# A helical minibinder against phosphatase NudJ

A tryptophan on a strand of NudJ, a phosphatase from Alteromonadales, marked the site addressed by two helices of a 94-residue minibinder. Every structure and binding verdict here came from computation, not from measurement.

Target sequence: MQERYRPNVTVAAVVHYKGRFLLVEERIDQQIVFNQPAGHIEANESVEQACSRELYEETGIRAQADSLICIYQFQANNNASYLRFTFAIELEALSPIRPQDPQIISAQWLTYDEIKQQQSTHRSPLVMQSIDDYLANKQHDLSILNHDFL

Starting binder, the first lead: SSPEETKRLLDAIEAAKLEVKSAEVLVRLGKKSYEDAQEWLAEAESSGKSSGEEIRELAEAVEAARDQLEFLIERLGVARRNLADAIRAYLESQ

This is the structural model for those sequences.
Amino acid sequence: MQERYRPNVTVAAVVHYKGRFLLVEERIDQQIVFNQPAGHIEANESVEQACSRELYEETGIRAQADSLICIYQFQANNNASYLRFTFAIELEALSPIRPQDPQIISAQWLTYDEIKQQQSTHRSPLVMQSIDDYLANKQHDLSILNHDFL
Amino acid sequence: SSPEETKRLLDAIEAAKLEVKSAEVLVRLGKKSYEDAQEWLAEAESSGKSSGEEIRELAEAVEAARDQLEFLIERLGVARRNLADAIRAYLESQ
Repeated sequence: MQERYRPNVTVAAVVHYKGRFLLVEERIDQQIVFNQPAGHIEANESVEQACSRELYEETGIRAQADSLICIYQFQANNNASYLRFTFAIELEALSPIRPQDPQIISAQWLTYDEIKQQQSTHRSPLVMQSIDDYLANKQHDLSILNHDFL
Repeated sequence: SSPEETKRLLDAIEAAKLEVKSAEVLVRLGKKSYEDAQEWLAEAESSGKSSGEEIRELAEAVEAARDQLEFLIERLGVARRNLADAIRAYLESQ
């Protein structure tokens, strides 16, 4: 059987509340880094469902995506390939942050400037790029996503 | 002590210093997040526009932010003790 190219399919959430964005502190191979709430899709769930599930698991926040910012295709330092659906979530009310995943050390509500000042701690350039795209109003209606055939 | 061991001990001090600096930044950010949550709760309580349920959720968010700040402060204490230990190990090797 021929081997097929199989990129990792992941989701991420740019979560915004009153001028602040949510980042999580996670432990990766004994390094501590900051990222959006993010993770792999699982079998039998839509990318939107995966976004809500990862958000809840990593932060305790229950919310649904409002729009799609971008689908990023990228290659990580270990040559792993990724296809990442990054969503925007606009919170109307502040929820308690209670990470369910022990790999998440903390979660922080940060202004744009605070995030930019801490860029050296980011998991990847996409942390900042995703927020820049959100602020540039690069957002698409979720109707482009169809999961009727799952 | 060997030059290799001395370098290793000095590298450990530098790594511990970076951990302390990082932990200090996180405490500052956590304190700001806690203060923001307190301000948002106070605004909701004084506005008359928020439901009792909304105010309860904000109060829970303030409590969660306080818990996180306490965790970050404790983590800073650990980082400072680790730095002191690294410095002591270097000085004892001299």

Substitutions always refer to the binder, and each mutant was built on the current lead and compared with it.

## L29K and D67S

Binder Leu29 rested on target Leu110 and Glu114, while binder Asp67 formed a salt bridge with target Arg98. Basically, the pair pushed predicted binding far downward. No reliable pose emerged. Placing a charge against a leucine and removing an ion pair could each have been costly.

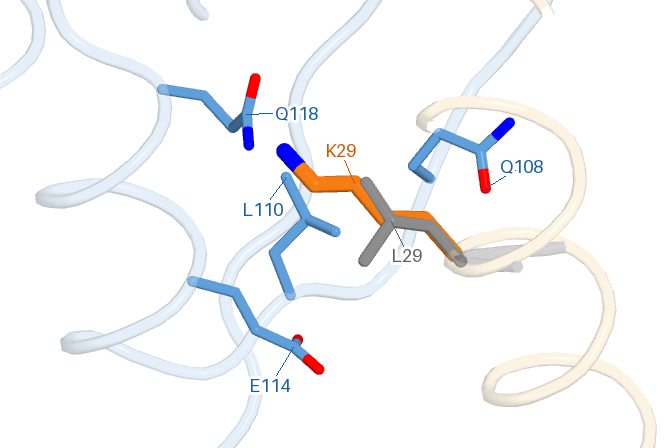
L29K overlaid on the earlier pose near target Leu110 and Glu114, with the old side chain gray, the new one orange and target residues blue. Throughout, dashed lines are the polar contacts of just the one model drawn; some don't hold up in repeat predictions, and the text doesn't count them.

## L29R and R75Q

Leu29 was replaced again, along with binder Arg75, which paired with target Glu25. Modelled binding was greatly diminished, and the mutant could not be placed with confidence. Arginine, like lysine, probably suited the nonpolar contact poorly, although Gln75 also gave up a charge.

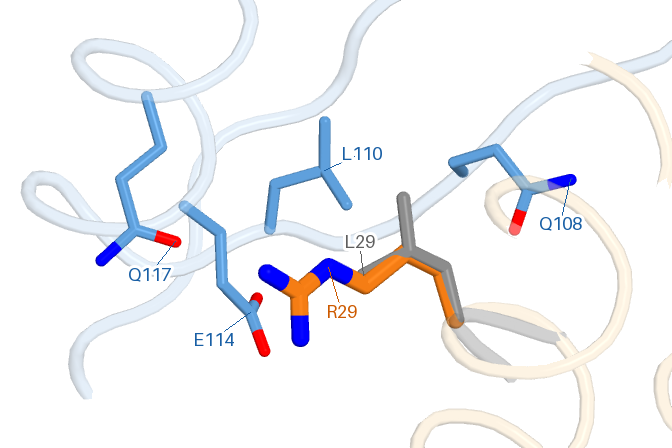
L29R overlaid on the earlier pose near target Leu110 and Glu114.

## L29I and A37V

Here the Leu29 substitution accompanied one at binder Ala37, which only grazed target Leu94. The predictions suggested that this mutant may well bind less tightly than the current lead. Its pose was uncertain. Both new side chains were nonpolar but branched at the β-carbon, a shape that may have fitted the helix less well.

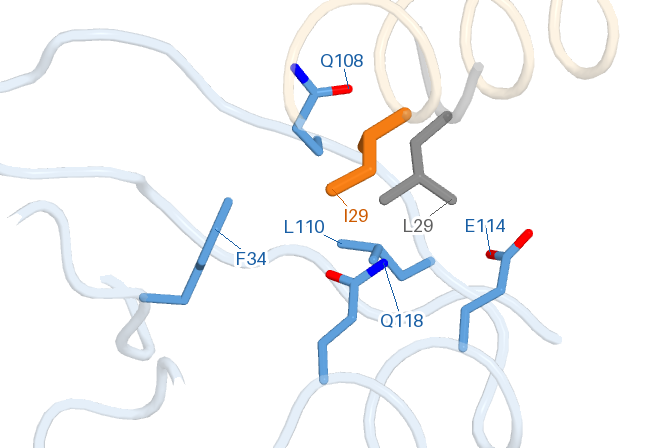
L29I beside target Phe34, Leu110 and Glu114.

## S33N and A61S

Binder Ser33 hydrogen-bonded to the backbone of target Trp109, and binder Ala61 lay against target Leu94. The mutant behaved as a much improved binder in the model and became the current lead.

Asn33 kept the backbone bond and also packed against Trp109. Ser61 stayed on Leu94 and added hydrogen bonds to the backbone of target Leu94 and Ser95. Binder Ala64 gained contact with target Arg98, while binder Lys32 lost its packing on target Glu114. A closer fit to exposed backbone plausibly helped, but neither substitution was tested alone.

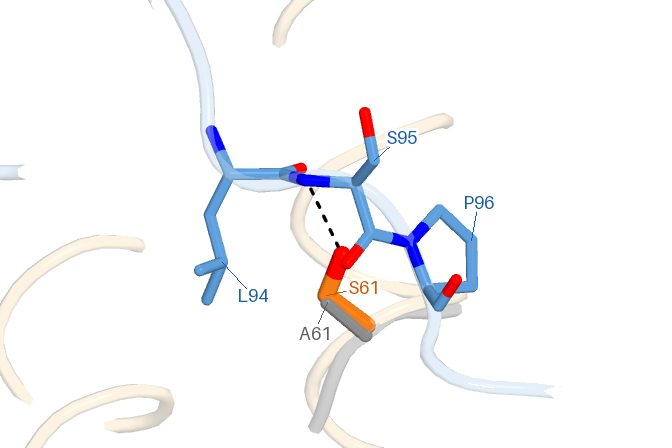
A61S beside target Leu94, Ser95 and Pro96.

## V25T and E43I

Binder Val25 and Glu43 made only glancing contact with target Gln118 and Lys18, respectively. The substitutions seemed to diminish predicted affinity sharply, leaving no dependable pose. Such light contacts did not explain the drop, though losing an acid near a lysine may have contributed.

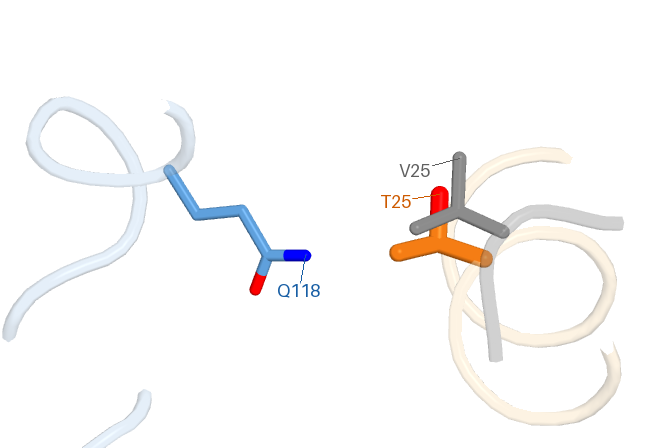
V25T beside target Gln118.

## F71W and R75K

Binder Phe71 packed against target Ile105, and binder Arg75 held its salt bridge to target Glu25. Carrying both substitutions, the binder was expected to attach about as firmly as before, and the current lead stayed.

The pose shifted: Trp71 lay on target Arg98, and Lys75 merely brushed Ile105. Binder Leu26 traded target Phe34 for Ser106 and Gln108, and Asn33 lost its backbone bond. Gains and losses apparently balanced.

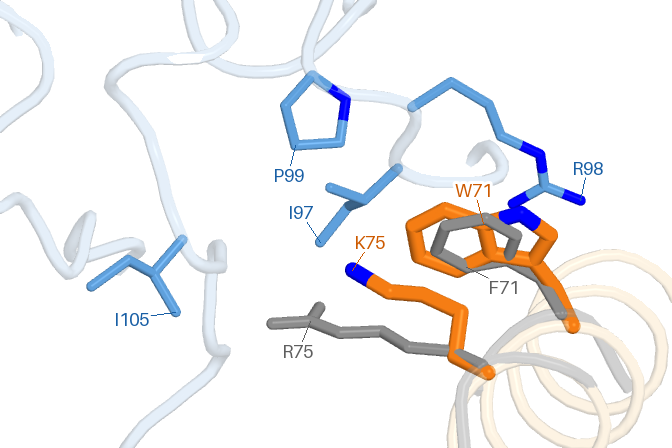
F71W and R75K near target Arg98 and Ile105, with the old binder overlaid on the new pose.

## V25A and E60N

Binder Val25 skimmed target Gln118, and binder Glu60 rested on target Pro96. Together, the substitutions drove computed binding steeply down.

The binder moved, leaving Ala25 without a stable contact and Asn60 just reaching target Leu94. Asn33 no longer packed on Trp109, Leu29 left Glu114, and Ser61 lost its bond to Ser95. Shortening side chains on both helices may have unsettled the fit.

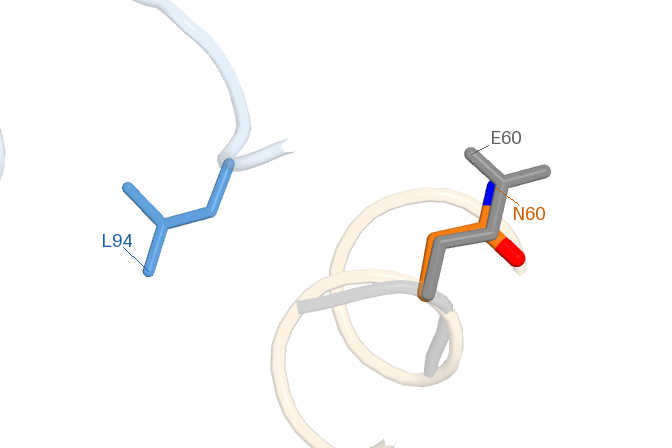
E60N near target Leu94, with the old binder overlaid on the new pose.

## N33D and D67W

Binder Asn33 packed on target Trp109 and bonded to its backbone, while binder Asp67 paired with target Arg98. Predicted binding was severely diminished, with no trustworthy pose. Aspartate lacks asparagine's hydrogen-bond donor, and tryptophan cannot form a salt bridge, so either could have been responsible.

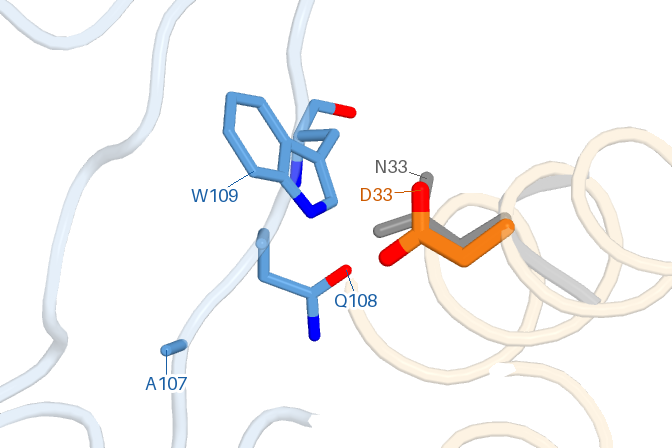
N33D overlaid on the earlier pose near target Ala107, Gln108 and Trp109.

## A23F and V25E

Binder Ala23 had no consistent target contact, and binder Val25 scarcely reached target Gln118. By the model's account, this mutant may well bind far more tightly, and it became the current lead.

Phe23 covered target Ile32 and Ile105, while binder Glu25 packed against Gln118 and hydrogen-bonded to it. Binder Glu19 gained a salt bridge to target Arg27, and binder Leu26 reached target Glu25 and Ile32. The Arg75 salt bridge and Leu29's contact with Glu114 were lost. Covering the two isoleucines was a plausible source of the gain, although the substitutions were not separated.

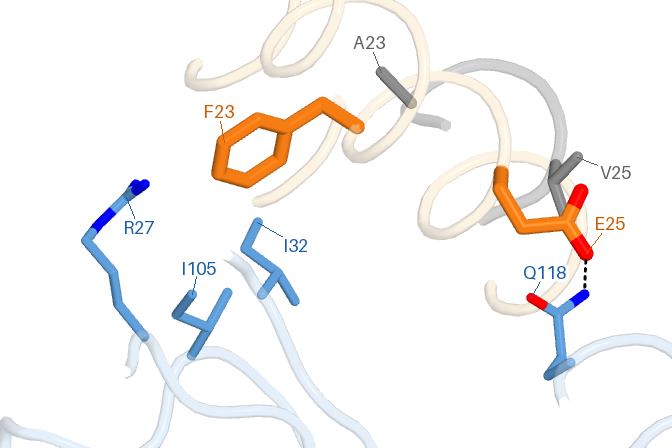
A23F and V25E beside target Arg27, Ile32, Ile105 and Gln118.

## S61A and D67E

Binder Ser61 touched target Leu94 and bonded to its backbone, and binder Asp67 paired with target Arg98. In the model, the mutant behaved much like the current lead, which was retained.

Ala61 packed on Leu94 and Pro96, and Glu67 preserved the salt bridge. The serine hydroxyl therefore looked dispensable in this setting, and either acid could reach the arginine.

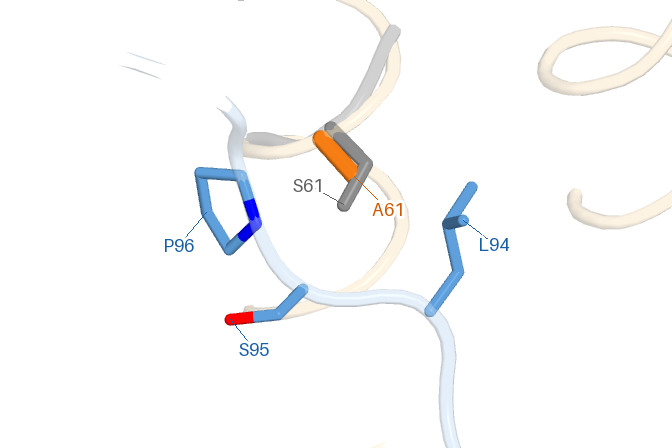
S61A beside target Leu94, Ser95 and Pro96.

## L29K and S61D

Binder Leu29 now lay on target Phe34 and Leu110, with binder Ser61 against target Leu94 and its backbone. The pair seemed to cut predicted affinity drastically, and no convincing pose was found. Both substitutions brought charge against nonpolar side chains. Lys29 had already appeared in a poorly rated mutant, so Asp61 was not necessarily at fault.

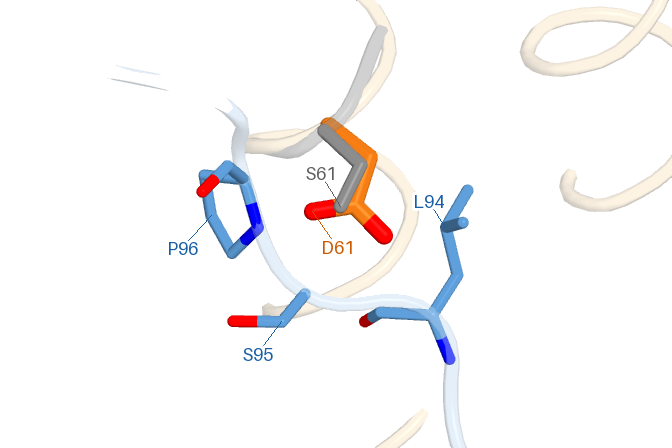
S61D overlaid on the earlier pose near target Leu94, Ser95 and Pro96.

## F23L and E63D

Binder Phe23 spanned target Ile32 and Ile105, while binder Glu63 lightly touched target Arg98. With these substitutions, the binder was predicted to attach with similar firmness, so the current lead stood.

Leu23 kept only the Ile32 contact, and Asp63 remained marginal. Nonpolar cover of Ile32 apparently sufficed without an aromatic ring.

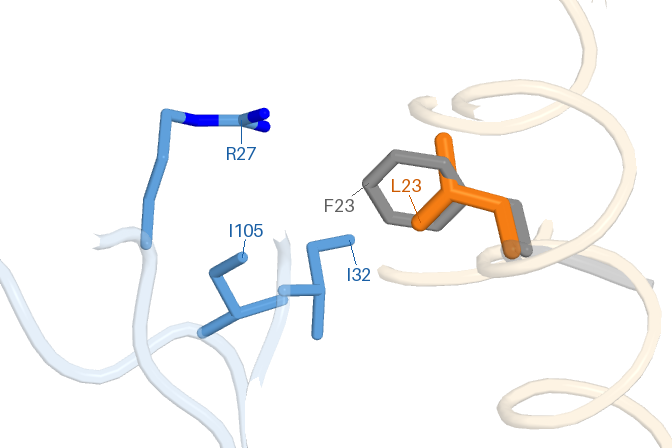
F23L beside target Arg27, Ile32 and Ile105.

## K32M and E43S

Binder Lys32 packed against target Glu114 and formed a salt bridge with it, while binder Glu43 grazed target Lys18. Basically, this pair sent modelled binding far lower. The pose was unreliable. Methionine offered similar length without the charge, suggesting that the ion pair mattered, but position 43 lost its charge too.

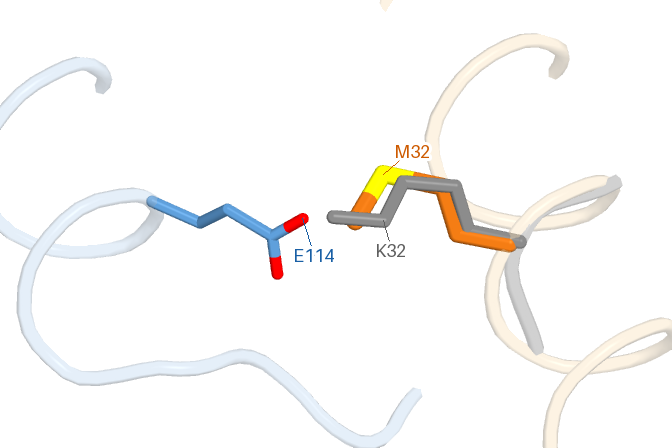
K32M overlaid on the earlier pose near target Glu114.

## A37P and S61T

Binder Ala37 brushed target Leu94, whose backbone bonded to binder Ser61. Predicted binding was roughly preserved, and the current lead was kept.

Pro37 still only grazed Leu94, and Thr61 packed on Leu94 and Ser95 without the hydrogen bond. Binder Trp40 lost contact with target Lys18, as did binder Leu58 with Leu94. Proline usually disturbs helices, and the contacts did not explain why it was tolerated.

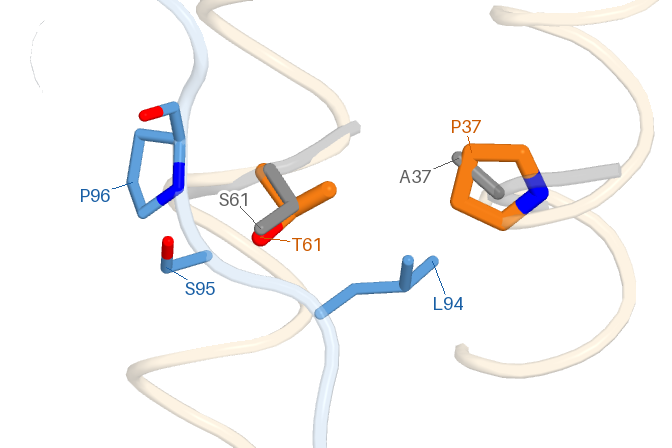
S61T and A37P near target Leu94, Ser95 and Pro96.

## E25T and E43D

Binder Glu25 packed on and hydrogen-bonded to target Gln118, and binder Glu43 skimmed target Lys18. The model suggested that this mutant may well bind about as tightly as the current lead, which stayed in place.

Thr25 hardly reached Gln118, and Asp43 made no lasting contact. Binder Leu26 and Ser61 lost hydrogen bonds and Asn33 lost its Trp109 packing, while Trp40 gained Trp109 and Leu29 regained Glu114. The Gln118 bond thus appeared optional. Tolerance of Thr25 here cast suspicion on E43I in the earlier V25T mutant, though the backgrounds differed.

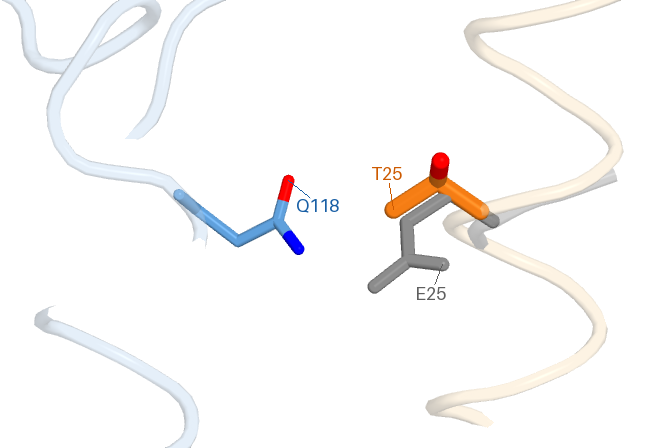
E25T beside target Gln118.

## The final design

The best design carried A23F, V25E, S33N and A61S. It was predicted to bind far better than the start, with a confidently modelled interface.

Final sequence: SSPEETKRLLDAIEAAKLEVKSFEELVRLGKKNYEDAQEWLAEAESSGKSSGEEIRELAESVEAARDQLEFLIERLGVARRNLADAIRAYLESQ

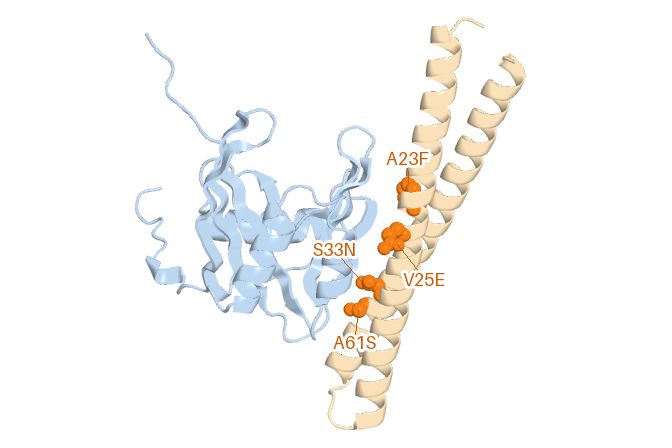
The whole final complex, with the target pale blue, the binder pale orange and side chains differing from the start as orange spheres.

## What the predictions favored

On the first helix, the predictions favored a sizeable nonpolar residue at binder position 23, phenylalanine or leucine, over target Ile32. They also favored leucine at 29 against target Phe34 and Leu110, asparagine at 33 against Trp109 and its backbone, and lysine at 32 opposite Glu114. On the second helix, they favored a small neutral residue at 61 beside target Leu94 and an acid at 67 facing Arg98. Binder Leu26, Asp36, Trp40 and Gln68 also supported the modelled interface but were never varied.

The predictions disfavored mutants with a basic residue or isoleucine at 29, aspartate at 33 or 61, a neutral residue at 32, 43 or 67, or alanine at 25 combined with asparagine at 60. Because every mutant carried two substitutions, these single-position preferences remained inferences.